# Fitting a helical minibinder to lactoylglutathione lyase

How can a small helical protein hold on to a surface that is partly greasy and partly charged? This site on lactoylglutathione lyase mixes nonpolar side chains and glycine-containing loops with acidic and basic groups. Covering nonpolar surface is generally favorable, but polar groups that give up their water need new partners.

Target sequence: MRILHTMLRVGDLEASVAFYTQVLGMTELRRKEYPEGRFTNVFVGFQPESEGAVLELTYNWDQSAYDLGDGYGHVALAVDDVYAACERIREKGGRITREPGPMKHGTTVLAFAQDPDGYKVELLGRD

Starting binder, 86 residues: MTELDNFKLADSEYWKNRGKGGISEEGLRKLVELYKDWSLELVAFLLRMAAVAVAEEEGLDPKEALEAARELAEEFKELKEKMKAQ

This is the structural model for those sequences.
Amino acid sequence: MRILHTMLRVGDLEASVAFYTQVLGMTELRRKEYPEGRFTNVFVGFQPESEGAVLELTYNWDQSAYDLGDGYGHVALAVDDVYAACERIREKGGRITREPGPMKHGTTVLAFAQDPDGYKVELLGRD
Amino acid sequence: MTELDNFKLADSEYWKNRGKGGISEEGLRKLVELYKDWSLELVAFLLRMAAVAVAEEEGLDPKEALEAARELAEEFKELKEKMKAQ
């Protein structure tokens, strides 16, 4: 058994695709419209779906924003250089909600970015 | 001032005056002049990213702020086309 994907409901499909592909460097893997259900799915990831877990972006046609609540936390990405990643994300219009820096009781560097719906993305460095 | 800060100011003005004309025509013209060479997609993206930030920083309803940013993005597009046609 393995995680295939995490699904995020998004209020602006092309804004989310731009964030995950152009800002974070993922690839759009597949896209399909479901007119009877009035939604569109886009899958984005760093590797083919057969090789790693991906994100499913679900756009419900007429829904432009969501109340995210306080229960779900974030998706984490492994990065080689968290400081450089945050710099690139800011330059491309992304928002850093926690500045890159070491964990309080460790040497691992982390930061948080935020996507166009407010979903948090953890950037987690290698020791 | 960063590009995100410019879009945050525009989103904040629009939201505060939502239902009352939103951003002033003068404010919208300034924004269009600053970013007329950018794609409409990039402008809409940054307005949306800025709205997420404004909602958190000002304690606003995030759903309403994102809707307002979409409205502002459409007004930007319409004014840019009007200015280009003239």

However reasonable they look, the structures and binding effects described here are computed, not measured.

The binder initially meets the target through helix 4, with additional contacts from helix 5. Each variant is made from, and compared with, the best design so far, called the working design. All mutations are in the binder.

## 1. R48Q

Arg48, on helix 4, lies against the target's Gly11, Asp12 and Pro116. It also forms a salt bridge with target Asp117 and hydrogen bonds to the backbone of Ser64 and Pro116. With glutamine here, predicted binding is far weaker, and arginine stays.

The variant cannot be placed reliably on the target. Glutamine is shorter and neutral, so it probably cannot serve both the carboxylate and the backbone groups.

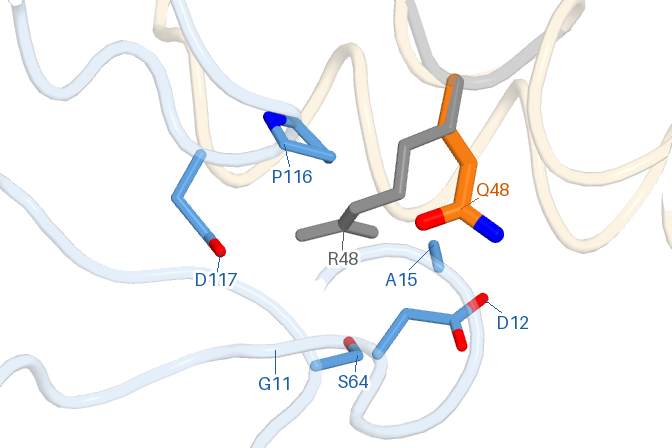
R48Q overlaid on the earlier pose near target Ser64, Pro116 and Asp117, with the old side chain gray, the new one orange and target residues blue. Here and below, any dashes link polar atoms that lie close in one sampled model; a bond that most other predictions lack is treated as absent in the text.

## 2. E41G

Glu41, also on helix 4, has no consistent partner on the target. The glycine variant outperforms the start by a wide margin in silico and becomes the working design.

Gly41 grazes target Glu14, Ala15 and Ala18. Binder Leu42 now meets target Ala18 and Gln22, and binder Phe45 reaches Gly94, although Leu46 leaves the target's Gly93. Removing the glutamate may relieve crowding and repulsion from Glu14, letting the helix settle.

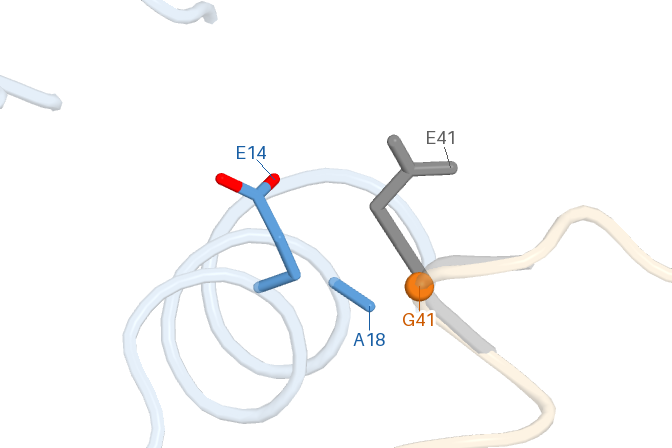
E41G near target Glu14 and Ala18, with the previous binder overlaid on the new pose.

## 3. M49L and R70H

In the working design, Met49 on helix 4 touches target Gly93, while Arg70 on helix 5 hydrogen-bonds to target Tyr59. Changing them to leucine and histidine makes predicted binding much weaker, and neither is kept.

No dependable pose emerges. Branched leucine may fit less easily than flexible methionine, and histidine lacks arginine's reach, but their effects cannot be separated.

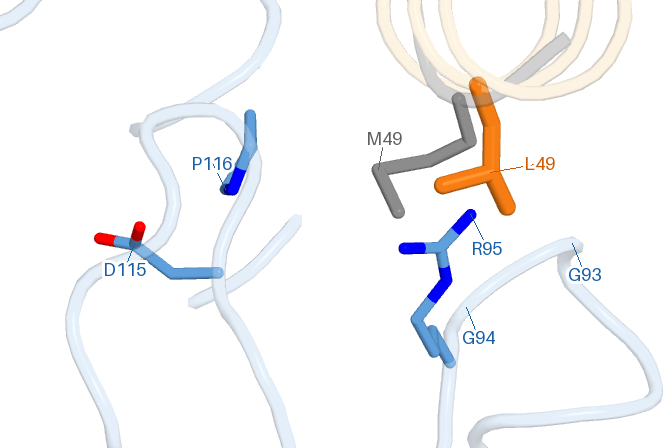
M49L overlaid on the earlier pose near target Gly93, Asp115 and Pro116.

## 4. F45V

Phe45 spreads its ring from helix 4 across the target's Ala15, Phe19, Lys92, Gly93, Gly94 and Pro116. Valine underperforms it badly in silico and is dropped.

Val45 touches target Ala15, Ala18 and Phe19 but no longer reaches Lys92 through Gly94 or Pro116. New contacts from binder Met49 and Leu66 do not compensate. The patch seems to need a nonpolar group large enough to span it.

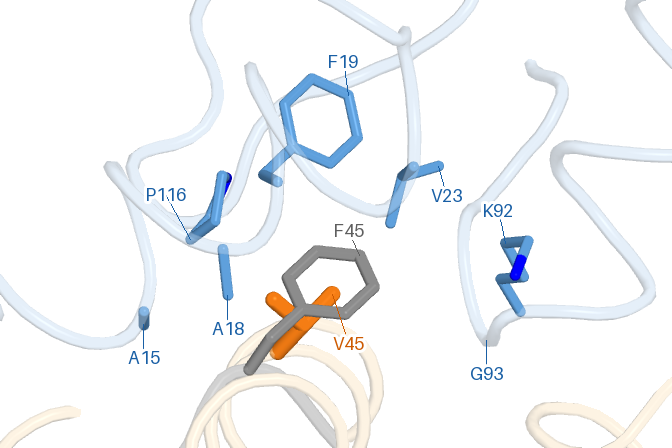
F45V among target Ala15, Phe19, Gly93 and Pro116.

## 5. W38R

Trp38, in a binder loop, rests against target Lys92. When arginine takes its place, predicted binding is far weaker, so tryptophan remains.

The binder adopts a different pose, in which Arg38 forms a salt bridge with target Asp12. A positive charge may be unwelcome beside Lys92, and a new salt bridge need not repay the loss of the original arrangement.

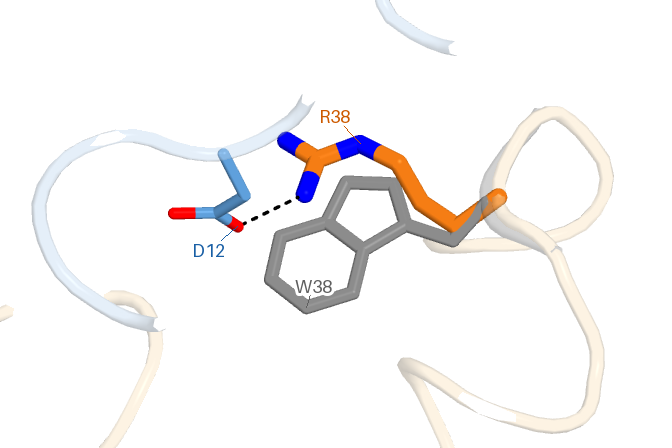
W38R near target Asp12, with the previous binder overlaid on the new pose.

## 6. E56W

Glu56 on helix 4 forms a salt bridge with target Arg95. The tryptophan variant heavily underperforms the working design in silico and is set aside.

Trp56 finds no lasting contact, and binder Leu42 loses target Ala18. Although tryptophan can stack against arginine, it does not here, and the missing charge pair is the likely cost.

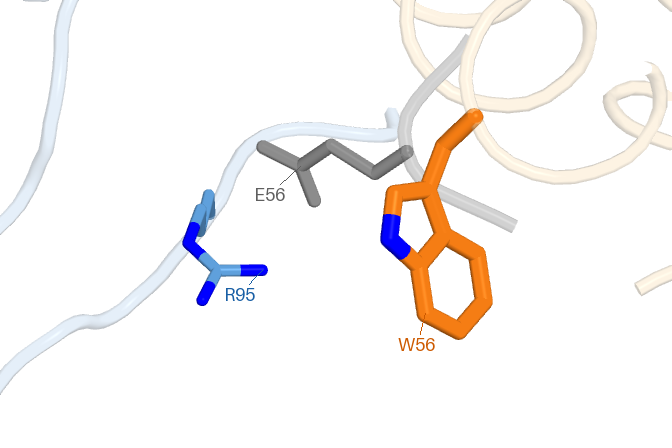
E56W beside target Arg95.

## 7. E3D and N6L

Glu3 and Asn6 sit on helix 1, neither in regular contact with the target. With aspartate and leucine in their places, predicted binding is essentially unchanged, as is the working design.

The new side chains also lack steady partners, which probably explains the indifference.

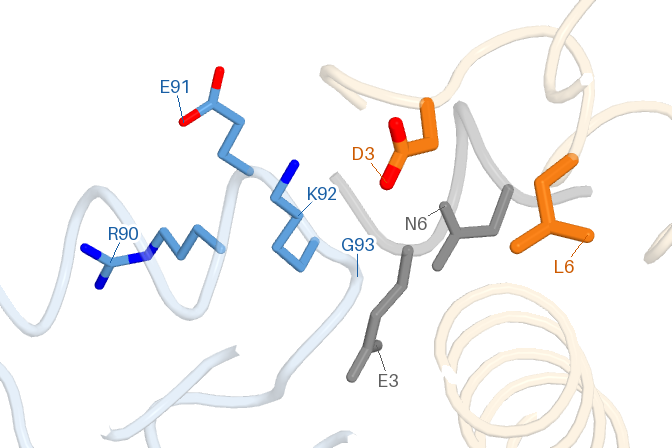
E3D and N6L with target Arg90 through Gly93, the previous binder overlaid on the new pose.

## 8. F45D

This mutation puts aspartate in place of the ring that links target Ala15 and Phe19 with the Gly93 and Pro116 loops. Predicted binding is much weaker, and Phe45 is retained.

The binder's placement becomes uncertain. Like valine, aspartate is presumably too small to span the patch, and it would also bury a charge against nonpolar surface.

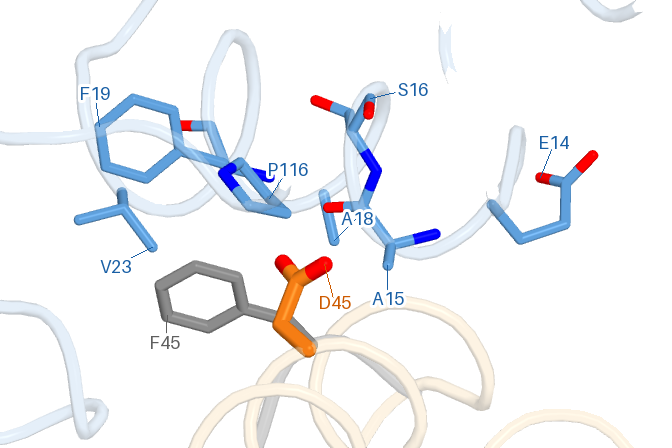
F45D overlaid on the earlier pose near target Ala15, Phe19, Val23 and Pro116.

## 9. A44R

Ala44 on helix 4 touches target Ala15. Arginine performs about equally in silico and is not carried forward.

Arg44 keeps that contact and adds packing and a salt bridge with target Asp12. The costs of dehydrating the charges and ordering a long side chain may cancel the attraction.

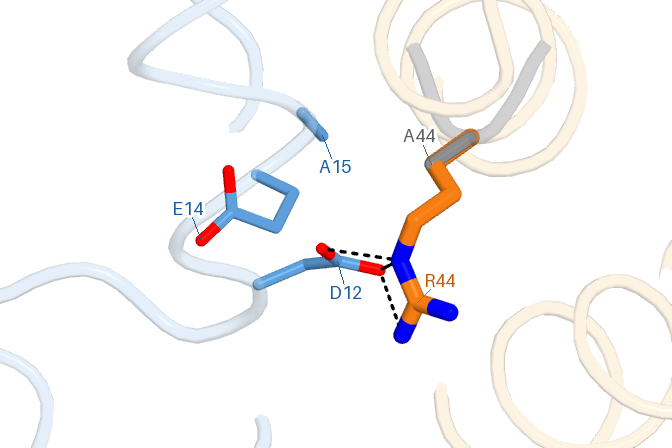
A44R beside target Asp12, Glu14 and Ala15.

## 10. R48Y and K63S

Tyrosine replaces Arg48, the partner of target Asp117 and nearby backbone, while serine replaces Lys63 on helix 5, which only brushes target Ser64. The pair underperforms severely in silico and is discarded.

There is no trustworthy pose to inspect. Variant 1 makes the loss of arginine the main suspect, though a contribution from K63S cannot be excluded.

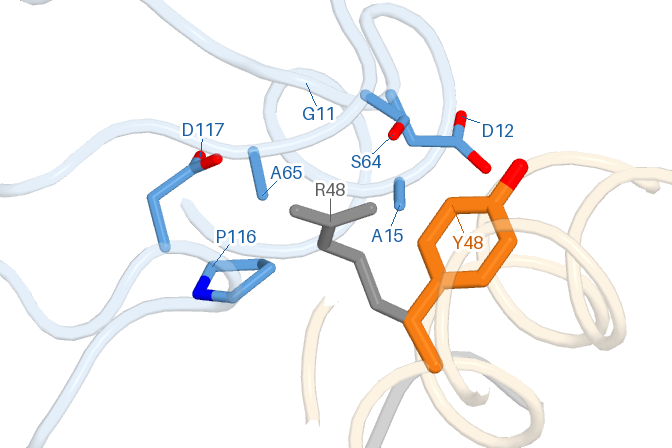
R48Y overlaid on the earlier pose near target Asp12, Ser64, Pro116 and Asp117.

## 11. V52L

Val52 on helix 4 makes only glancing contact with target Arg95. Predicted binding is stronger with leucine, which joins the working design.

Leu52 packs against target Gln114. Binder Met49 gains target Gln114 and Asp115, and binder Leu46 regains Gly93, while Leu42 leaves the target's Ala18 and Gln22. Leucine's extra reach probably fills space beside the target strand, and it also suits a helix better than valine does.

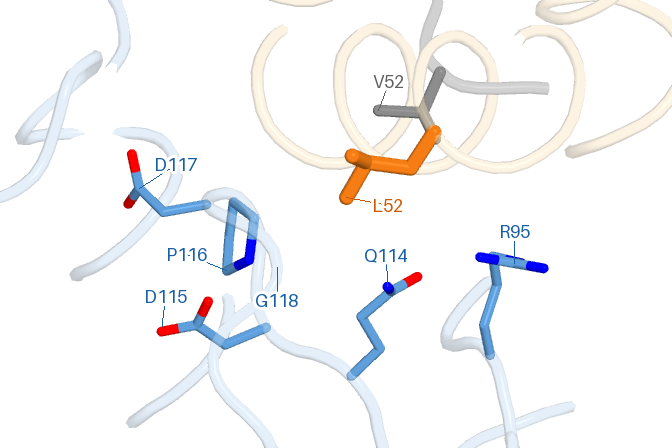
V52L near target Arg95, Gln114 and Asp115.

## 12. E3P and L46A

Glu3 still has no steady partner, and Leu46 on helix 4 lies against target Gly93. With proline and alanine respectively, the variant outperforms the working design in silico, and both mutations are carried forward.

Pro3 skims target Arg90, Glu91 and Gly93, while Ala46 lightly touches Lys92 and Gly93. Binder Leu4 gains contact with target Arg95, as do binder Trp38 and Leu42 with Lys92. On helix 5, Leu66 loses target Asp117, and Arg70 loses its salt bridge to target Asp12. Less bulk and one fewer acid may ease the approach to the Gly93 region, but neither mutation can be credited alone.

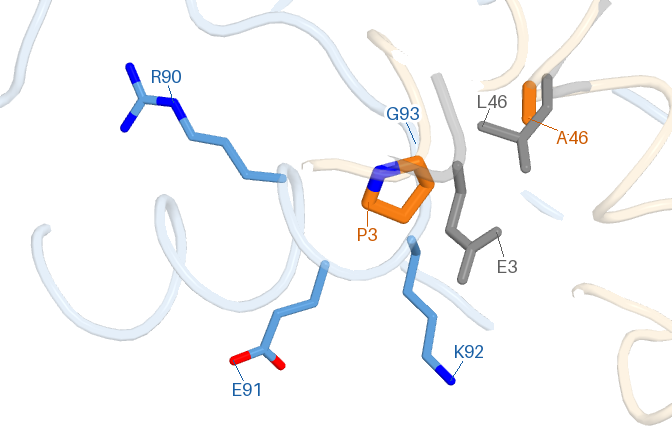
L46A and E3P near target Arg90, Glu91, Lys92 and Gly93.

## 13. W38Q and R48Y

Binder Trp38 leans on target Lys92, and Arg48 maintains its network with target Ser64, Pro116 and Asp117. Substituting glutamine and tyrosine leaves predicted binding far weaker, so the working design stands.

Modelling yields no convincing arrangement. Every variant lacking Arg48 behaves this way, suggesting that its loss is enough, so the effect of Gln38 itself remains unknown.

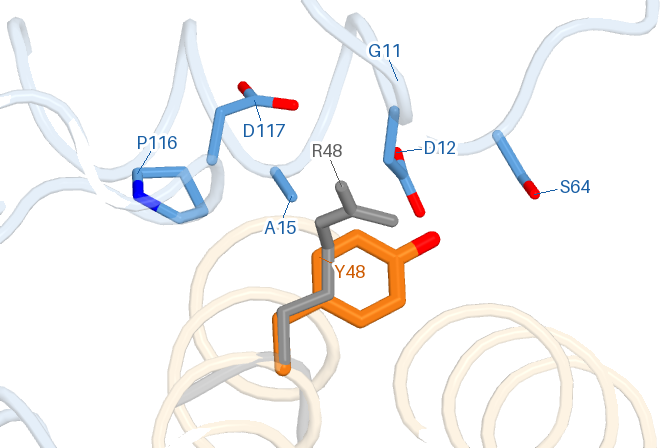
R48Y overlaid on the earlier pose beside target Gly11, Ser64, Pro116 and Asp117.

## 14. L66E

Leu66 on helix 5 sits against target Ala65. Glutamate underperforms it in silico and is not adopted.

Glu66 only brushes target Ser64, Ala65 and Pro116, and binder Lys63 loses target Asp67. The likely penalty comes from trading a nonpolar contact for a negative charge near an already acidic surface.

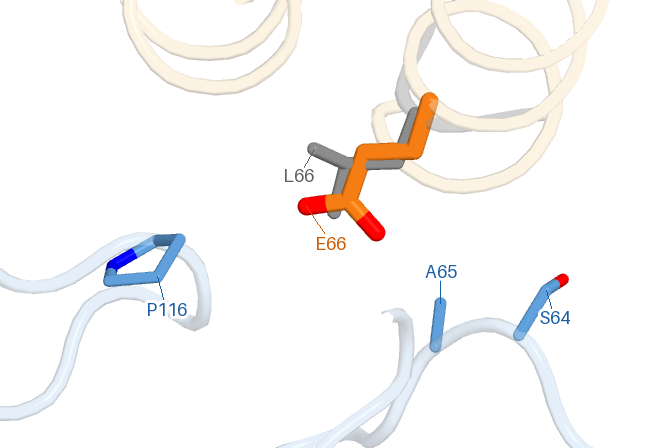
L66E near target Ser64, Ala65 and Pro116.

## 15. G27A

Gly27 lies on helix 3, away from the target. Alanine leaves predicted binding about the same, and glycine stays.

Ala27 makes no target contact either. Alanine generally stabilizes helices, but any such benefit does not show in this comparison.

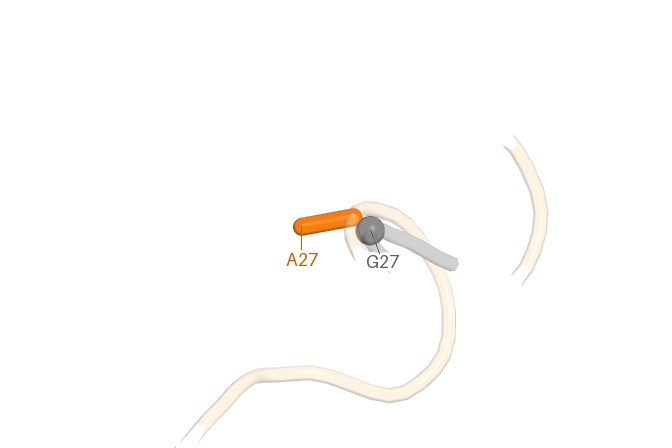
G27A, with no target residue close enough to be drawn.

## 16. S39D

Ser39, in the loop before helix 4, hydrogen-bonds to target Gln22. In silico, the aspartate variant roughly matches the working design and does not replace it.

Asp39 preserves the hydrogen bond, while binder Lys63 loses target Asp67. Either small polar side chain appears able to partner the glutamine amide.

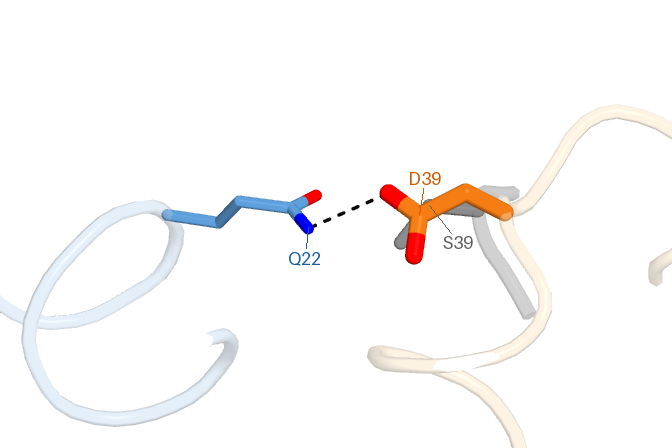
S39D beside target Gln22.

## What this target wants

The best design overall is variant 12, which carries E3P, E41G, L46A and V52L. Its predicted binding is far stronger than that of the start, and its interface is modelled with confidence.

Final sequence: MTPLDNFKLADSEYWKNRGKGGISEEGLRKLVELYKDWSLGLVAFALRMAALAVAEEEGLDPKEALEAARELAEEFKELKEKMKAQ

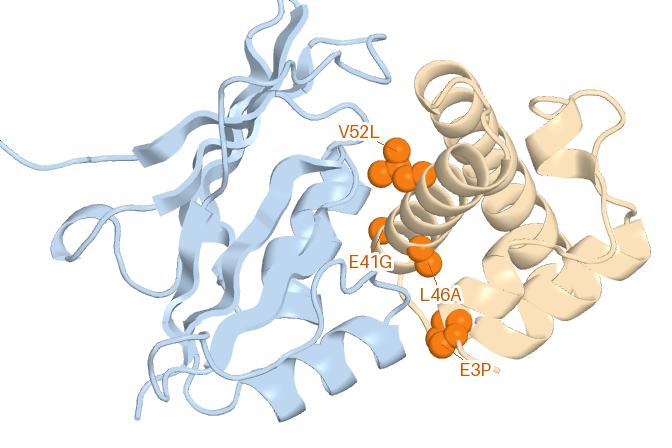
The final complex, with the target pale blue, the binder pale orange and side chains that differ from the start as orange spheres.

The predictions favor an interface carried by binder helix 4. Position 45 calls for a large nonpolar side chain, here phenylalanine, spanning target Ala15, Phe19 and the neighboring loops. Position 48 calls for arginine, pairing with target Asp117 while bonding to backbone, and position 56 for an acid facing target Arg95.

Around that core, the models prefer leucine at 52 against target Gln114, tryptophan at 38 against Lys92, and leucine at 66 against Ala65. They favor glycine over glutamate at 41, close to target Glu14. Binder Pro3 and Ala46 are supported only as a pair, as is keeping Met49 and Arg70.

The predictions argue against shrinking or charging position 45, replacing Arg48 or Glu56, and placing acids at 41 or 66 or arginine at 38. An extra salt bridge from position 44 brings no clear predicted gain, so preserving the central contacts and improving the fit around them looks more useful than adding charge pairs.